Mutating a minibinder against the thioredoxin domain of MsrA/MsrB

A tryptophan on a loop, just ahead of the Cys-Pro-Leu-Cys motif, marked the binding site on the thioredoxin domain of Neisseria gonorrhoeae peptide methionine sulfoxide reductase MsrA/MsrB. All structures and changes in binding described here were computed, with nothing measured at the bench.

Target sequence: LALGACSPKIVDAGTATVPHTLSTLKTADNRPASVYLKKDKPTLIKFWASWCPLCLSELGQAEKWAQDAKFSSANLITVASPGFLHEKKDGEFQKWYAGLNYPKLPVVTDNGGTIAQNLNISVYPSWALIGKDGDVQRIVKGSINEAQALALIRNPNA

Starting minibinder, 64 residues: NLEKIKKKYIYAFKKIKYLIKSKEELYEILEKSIYVNGSSGELFLSDEEKKQLVEEIWDYIKNQ

Here is the predicted structure of the unmutated complex.
């Protein structure tokens, strides 16, 4: 059976890993998500929603972290899930997001919330650390501060 | 538990008040947030607690 989010050395042609699924998606401004996904790095994901006031209040912080050299050992991105858990549908989400002022924030849109469902994301915000071979290493419910986020990417099993 | 929840929402809405154009929009955002988190068992507010929280947040936004 597939170890879908696991190492590329595991041969399962019918199962995409979480990094593979991410690389097939687009950003909220319609660029390939792969522009934010270096293969030799783990990926730290913030799951957020337009109806989540705490999530919205932290987008600027996430933007700063995504641009900060302290976080350069990981791909730091955010994932929105249009049409999932009462989120705006794709076209409406894109129009709404275009009105916000976060030009450097990586926002990947996952229509239908396939990734959030596969990871059982039920609390917003939540964070997931995905290893460079696609394995889910850690899921954290709720907000995290800078020290906690740095600890995740420096010690993923901590 | 209610007071910790109130403080988190007030903090969050304070930082995003520029996105909130009406009390109705505030209620919709809060309602969806509580509904999703409440369905997971992580957060529950009664209808009265939700209404009270909306009034408190709106007063803060309008009176700043």
């Amino acid at each position: 059976l597939a170890l879908g989010a696991c190492s590329p050395k595991i041969v399962d042609a019918g199962t995409a890993t979480v990094p593979h699924t991410l690389s097939t998606l687009k950003t909220a401004d319609n660029r390939p998500a792969s522009v934010y996904l270096k293969k030799d790095k783990p990926t730290l994901i913030k799951f957020w929603a337009s109806w989540c006031p705490l999530c919205l209040s932290e987008l600027g912080q996430a933007e700063k972290w995504a641009q900060d050299a302290k976080f350069s050992s990981a791909n730091l991105i955010t994932v929105a899930s249009p049409g999932f858990l009462h989120e705006k549908k794709d076209g409406e989400f894109q129009k709404w997001y275009a009105g916000l002022n976060y030009p450097k924030l990586p926002v990947v849109t996952d229509n239908g919330g396939t990734i959030a469902q596969n990871l059982n994301i039920s609390v917003y915000p939540s964070w997931a650390l995905i290893g460079k071979d696609g394995d889910v290493q850690r899921i954290v419910k709720g907000s995290i501060n800078e020290a906690q986020a740095l600890a995740l990417i420096r010690n993923p099993n901590a | 538990n209610l007071e910790k929840i109130k403080k988190k929402y007030i903090y969050a809405f304070k930082k995003i008040k520029y996105l909130i154009k009406s009390k109705e929009e505030l209620y919709e955002i809060l309602e969806k947030s509580i509904y999703v988190n409440g369905s997971s068992g992580e957060l529950f507010l009664s209808d009265e607690e939700k209404k009270q929280l909306v009034e408190e947040i709106w007063d803060y936004i309008k009176n700043q």

At the start, the binder's first helix lay against the target's helical residues Pro53, Leu54, Leu56, Ser57 and Leu100. Its second helix covered the target's loop residues Trp51, Leu85 and His86, and its third reached Ser122 and Val123. Every mutation was in the binder, and each mutant was built on and compared with the best design so far.

1. The first mutant changed tyrosine 18 to methionine, leucine 19 to tyrosine and glutamate 42 to tyrosine. In helix 1, Tyr18 had hydrogen-bonded to target Tyr102 and Leu19 had touched Leu100. In helix 3, Glu42 had met target Val123 and formed a salt bridge with Lys141. The mutant was predicted to bind worse. Tyr19 added a hydrogen bond to the backbone of target Gly99, and Tyr42 lay against Val123, Lys141 and Gly142, but Met18 found no lasting partner. The new contacts may not have repaid the lost ones, including the salt bridge.

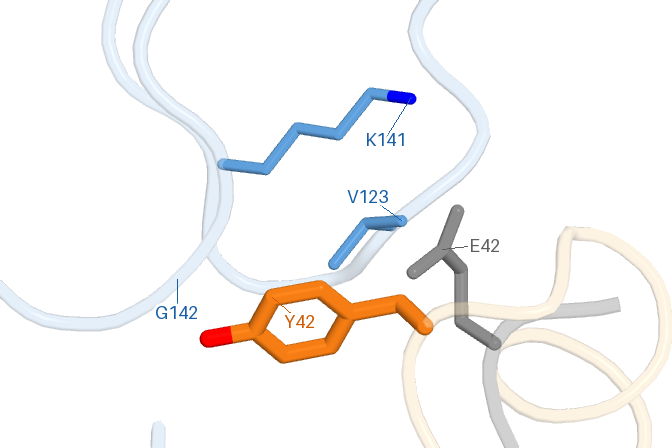
Glutamate 42 to tyrosine beside target Val123, Lys141 and Gly142, with the old side chain gray, the new one orange and target residues blue. Throughout, dashed lines are the polar contacts of just the one model drawn; the discussion ignores those that don't recur across predictions.

2. Lysine 15 to serine was paired with valine 36 to arginine. Lys15 had rested on target Ser57, and Val36, in helix 2, on Trp51 and Leu85. The pair was predicted to impair binding severely, and the binder could not be placed reliably. A long, charged arginine plausibly suited that hydrophobic patch poorly, though the serine may have contributed.

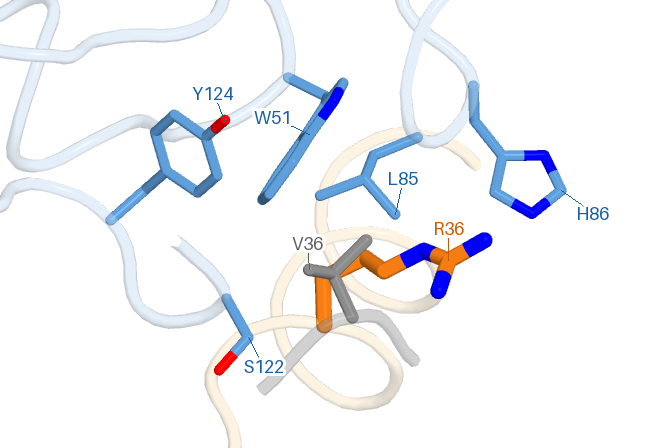
Valine 36 to arginine, with target Trp51, Leu85, His86, Ser122 and Tyr124.

3. This mutant combined alanine 12 to glutamine, serine 33 to proline and tyrosine 35 to aspartate. Ala12 had touched target Pro53 and Leu54, while Ser33 and Tyr35 had touched target Trp51 and His86 respectively. Predicted binding was far worse, with no dependable arrangement of the complex. Proline lacks the backbone NH that a helix uses for hydrogen bonding and could have distorted helix 2, but the three effects could not be separated.

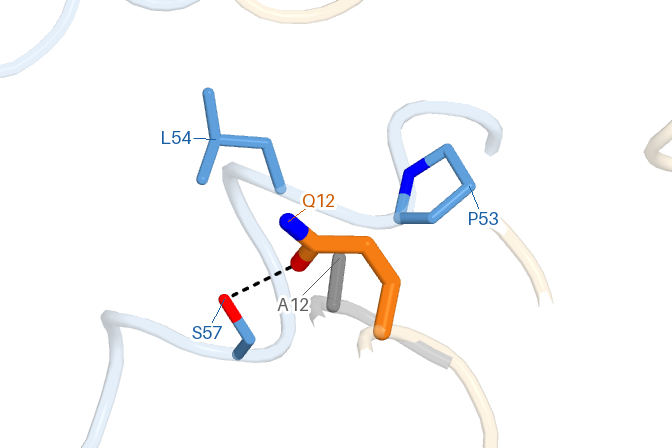
Alanine 12 to glutamine, with target Pro53, Leu54 and Ser57.

4. Phenylalanine 13 to leucine, isoleucine 16 to phenylalanine and tyrosine 35 to phenylalanine came together. On the target, Phe13 had contacted Pro53, Ile16 had sat against Pro53, Leu56 and Ser57, and Tyr35 had met His86. The combination was predicted to be harmful. Leu13 and Phe35 kept those partners, but Phe16 traded target Pro53 and Ser57 for Leu100 and Tyr102, and Tyr18 lost its hydrogen bond. The ring may have been too large for the space isoleucine filled.

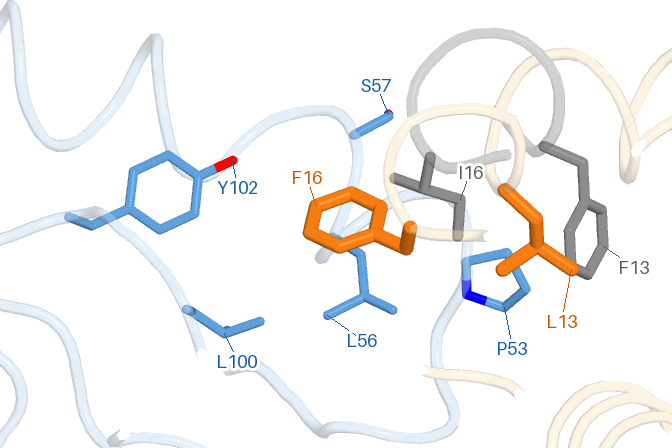
Isoleucine 16 to phenylalanine and phenylalanine 13 to leucine, with target Pro53, Leu56, Ser57, Leu100 and Tyr102.

5. Phenylalanine 13 to tyrosine and isoleucine 29 to methionine altered two residues that had touched target Pro53, with Ile29 also reaching Trp51 from helix 2. The mutant was predicted to bind slightly worse. Both replacements kept these contacts, while binder Tyr9 moved from target Pro53 to Leu54 and Tyr18 lost its hydrogen bond. A small adjustment of helix 1 might explain the cost.

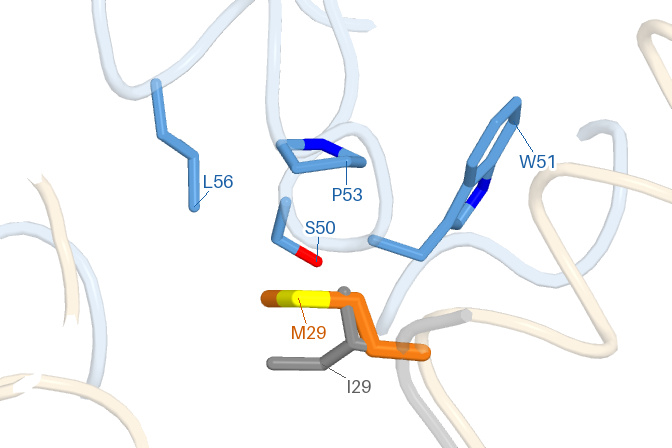
Isoleucine 29 to methionine, with target Ser50, Trp51, Pro53 and Leu56.

6. Isoleucine 16 to tryptophan was joined by asparagine 37 to tyrosine. Ile16 had nestled against target Pro53, Leu56 and Ser57, and Asn37, in helix 2, had hydrogen-bonded to the backbone of target Tyr124. These mutations were predicted to be very harmful. The binder's position became uncertain, perhaps because one or both bulky rings crowded the interface.

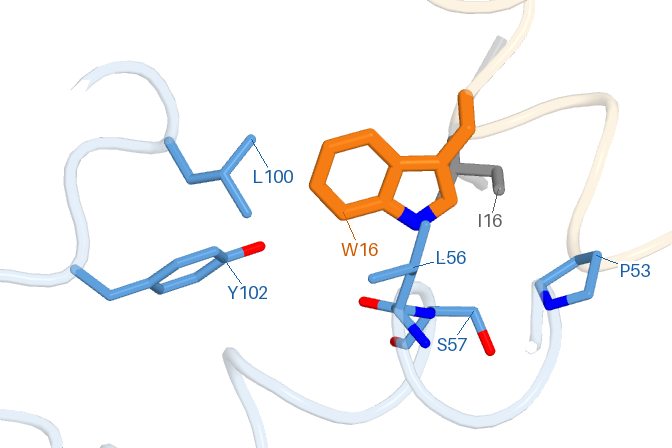
Isoleucine 16 to tryptophan, with target Pro53, Leu56, Ser57, Leu100 and Tyr102.

7. Lysine 15 to threonine and isoleucine 16 to tryptophan changed neighbors that had both contacted target Ser57. This mutant was predicted to bind far worse, and no trustworthy contacts emerged. The tryptophan shared with mutant 6 suggested limited room at position 16, although it was not tested alone.

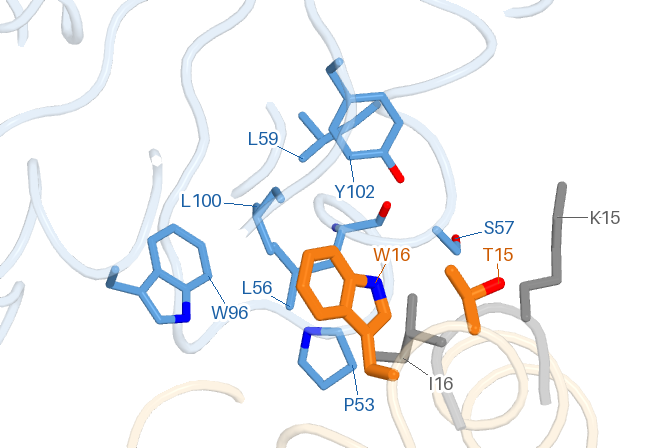
Isoleucine 16 to tryptophan and lysine 15 to threonine, with target residues including Pro53, Leu56, Ser57 and Trp96.

8. Tyrosine 18 to valine, on its own, replaced the residue that had hydrogen-bonded to target Tyr102. It was predicted to impair binding. Val18 made no consistent contact, while Lys15 gained a hydrogen bond to the backbone of target Ser57. The lost bond may have mattered in this design, but so may valine's branched side chain, which is poorly suited to helices.

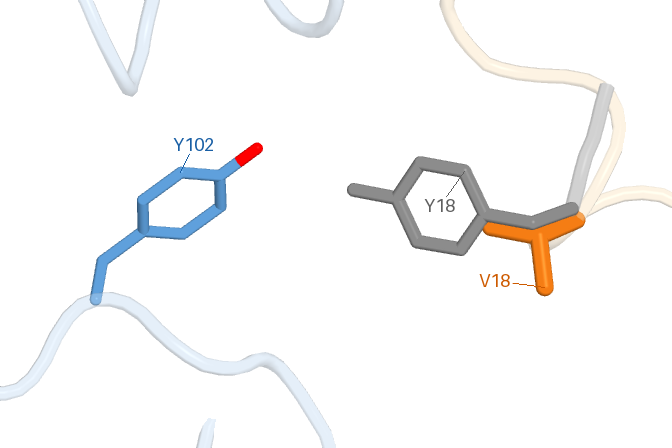
Tyrosine 18 to valine, with target Tyr102.

9. Next came phenylalanine 13 to tryptophan, serine 33 to leucine and asparagine 37 to methionine. The old residues had engaged target Pro53, Trp51 and the Tyr124 backbone, respectively. Binding was predicted to be worse. The binder shifted: Trp13 stayed on target Pro53, Leu33 met target Leu3 and Pro53, and Met37 only grazed target Leu1. Methionine cannot reproduce an amide's hydrogen bonding, so an anchor may have been lost.

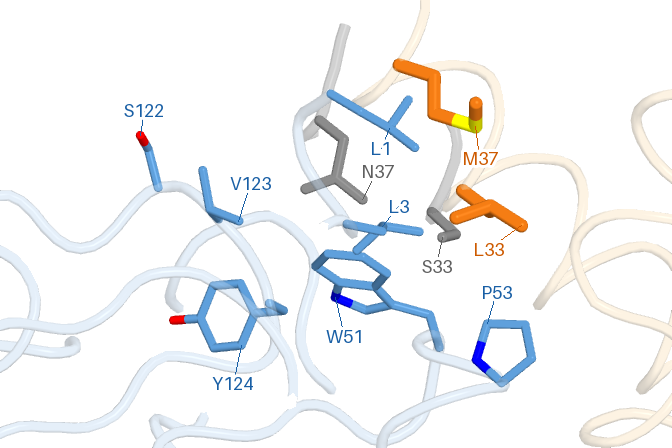
Serine 33 to leucine and asparagine 37 to methionine, with target residues including Leu1, Leu3, Trp51, Pro53 and Tyr124.

10. Alanine 12 to glutamine was tried alone, at the helix 1 position that had touched target Pro53 and Leu54. It was predicted to improve binding greatly, and this became the best design so far. Gln12 itself touched only Pro53, but Leu19 now reached target Leu56 and Asn37 settled against Trp51 and Tyr124. The benefit may have come from better seating of both helices. Mutant 3's result therefore probably arose from its other mutations.

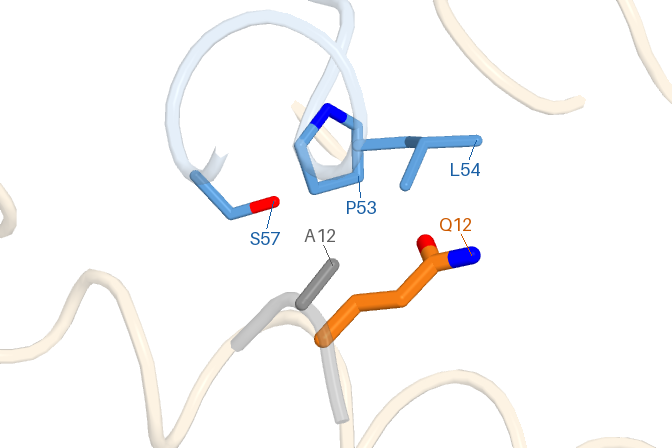
Alanine 12 to glutamine, with target Pro53, Leu54 and Ser57.

11. With Gln12 retained, this mutant added lysine 15 to methionine, isoleucine 16 to tryptophan and lysine 32 to methionine. Lys15 and Ile16 had lain against the target helix at Ser57. Lys32 had contacted target Trp51 and His86 and hydrogen-bonded to the latter's backbone. The set was predicted to be very harmful, leaving no clear binding geometry. Tryptophan at 16 was again a suspect, though methionine at 32 also removed a hydrogen bond donor.

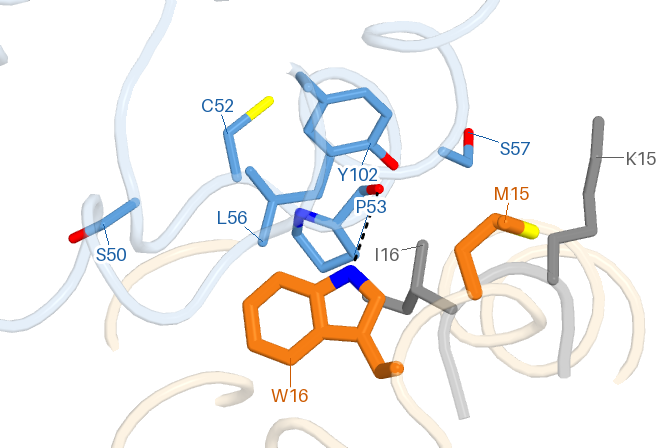
Isoleucine 16 to tryptophan and lysine 15 to methionine, with target residues including Pro53, Leu56, Ser57 and Tyr102.

12. Serine 33 to leucine, asparagine 37 to glutamine and serine 40 to glutamine were combined. Ser33 had only brushed target Trp51 and Pro53, Asn37 had touched Trp51 and Tyr124 with a bond to the latter's backbone, and Ser40 had no stable partner. The mutant was predicted to bind better, and all three mutations were carried forward. Leu33 rested fully against target Trp51 and Pro53, Gln37 kept the backbone bond, and Gln40 remained free. Leucine plausibly added hydrophobic contact while the amide preserved the anchor missing in mutant 9, although no mutation was isolated.

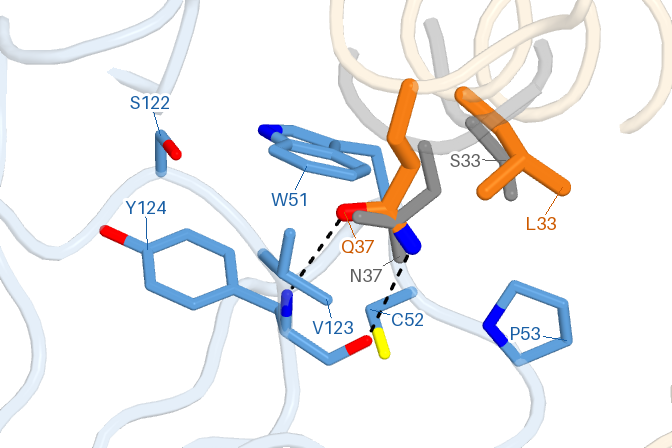
Asparagine 37 to glutamine and serine 33 to leucine, with target residues including Trp51, Pro53, Val123 and Tyr124.

13. Serine 39 to glycine changed a loop residue with no regular target contact. It was predicted to be harmless, leaving binding about the same, and was not kept. Gly39 also stayed clear of the target, which probably explained the small effect, although Gln37 picked up contacts with target Val123 and Tyr124.

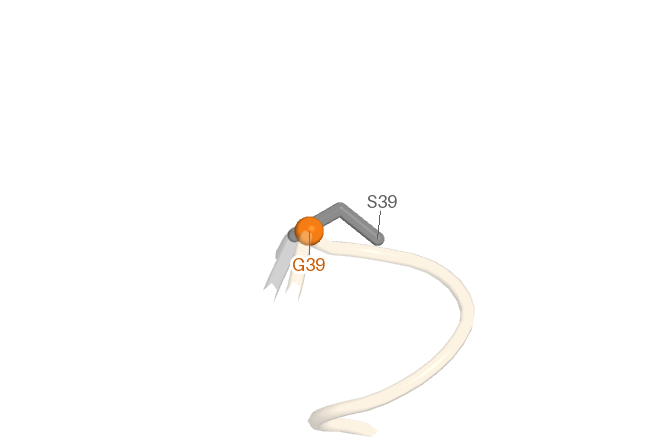
Serine 39 to glycine, with no target residue near enough to be drawn.

14. Leucine 19 to valine shortened a helix 1 side chain that had leaned on target Leu56. The mutant was predicted to bind far worse. Val19 only skimmed target Leu56, Trp96 and Leu100, while Gln37 gained the same contacts as in mutant 13. Valine was probably too short to fill this hydrophobic patch.

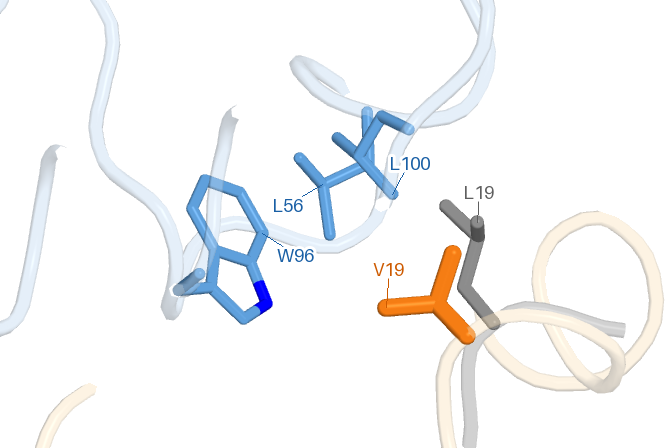
Leucine 19 to valine, with target Leu56, Trp96 and Leu100.

15. Tyrosine 18 to histidine was paired with isoleucine 29 to methionine. Tyr18 had hydrogen-bonded to target Tyr102, and Ile29 had touched Trp51. The pair was predicted to be helpful, and both were kept. His18 had no persistent partner, Met29 stayed on target Trp51, and Gln37 gained contact with Val123. These contacts did not clearly explain the gain, but the bond to Tyr102 was evidently dispensable here.

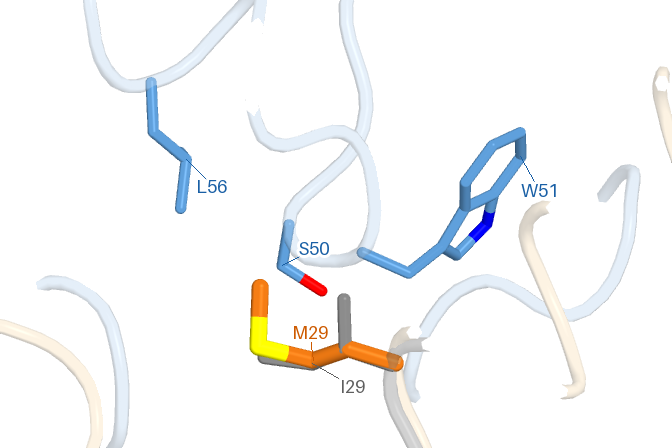
Isoleucine 29 to methionine, with target Ser50, Trp51 and Leu56.

Mutant 15 was the best design overall, predicted to bind far better than the start and with a confidently modelled interface. It carried alanine 12 to glutamine, tyrosine 18 to histidine, isoleucine 29 to methionine, serine 33 to leucine, asparagine 37 to glutamine and serine 40 to glutamine.

Final sequence: NLEKIKKKYIYQFKKIKHLIKSKEELYEMLEKLIYVQGSQGELFLSDEEKKQLVEEIWDYIKNQ

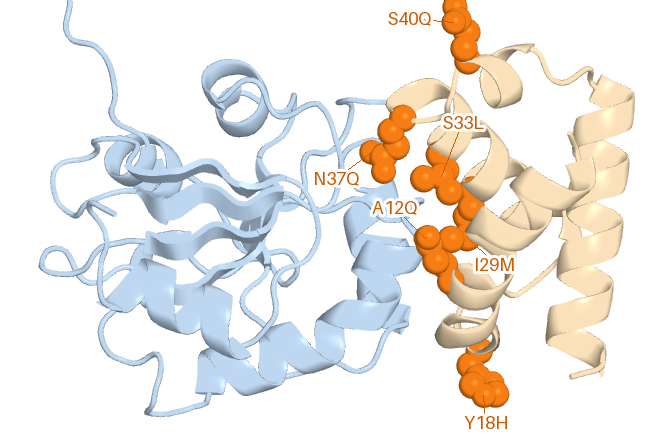
The whole final complex, with the target pale blue, the binder pale orange and side chains that differ from the start as orange spheres.

The predictions favored a binder that surrounded target Trp51 and Pro53 with nonpolar side chains and hydrogen-bonded to the nearby backbone. On helix 1, that meant glutamine at 12, which finally bonded to the backbone of target Leu54, phenylalanine at 13 against Pro53, and medium-sized aliphatic residues, isoleucine at 16 and leucine at 19, against Leu56. On helix 2, Met29, Leu33 and Val36 covered target Trp51, while lysine at 32 and an amide at 37 bonded to the backbones of target His86 and Tyr124. Binder Lys15 and Tyr35 completed the interface at target Ser57 and His86.

The predictions disfavored valine at 18 and especially at 19. On the weaker evidence of combined mutations, they also argued against aromatic rings at 16, proline at 33, arginine at 36 and loss of the amide at 37.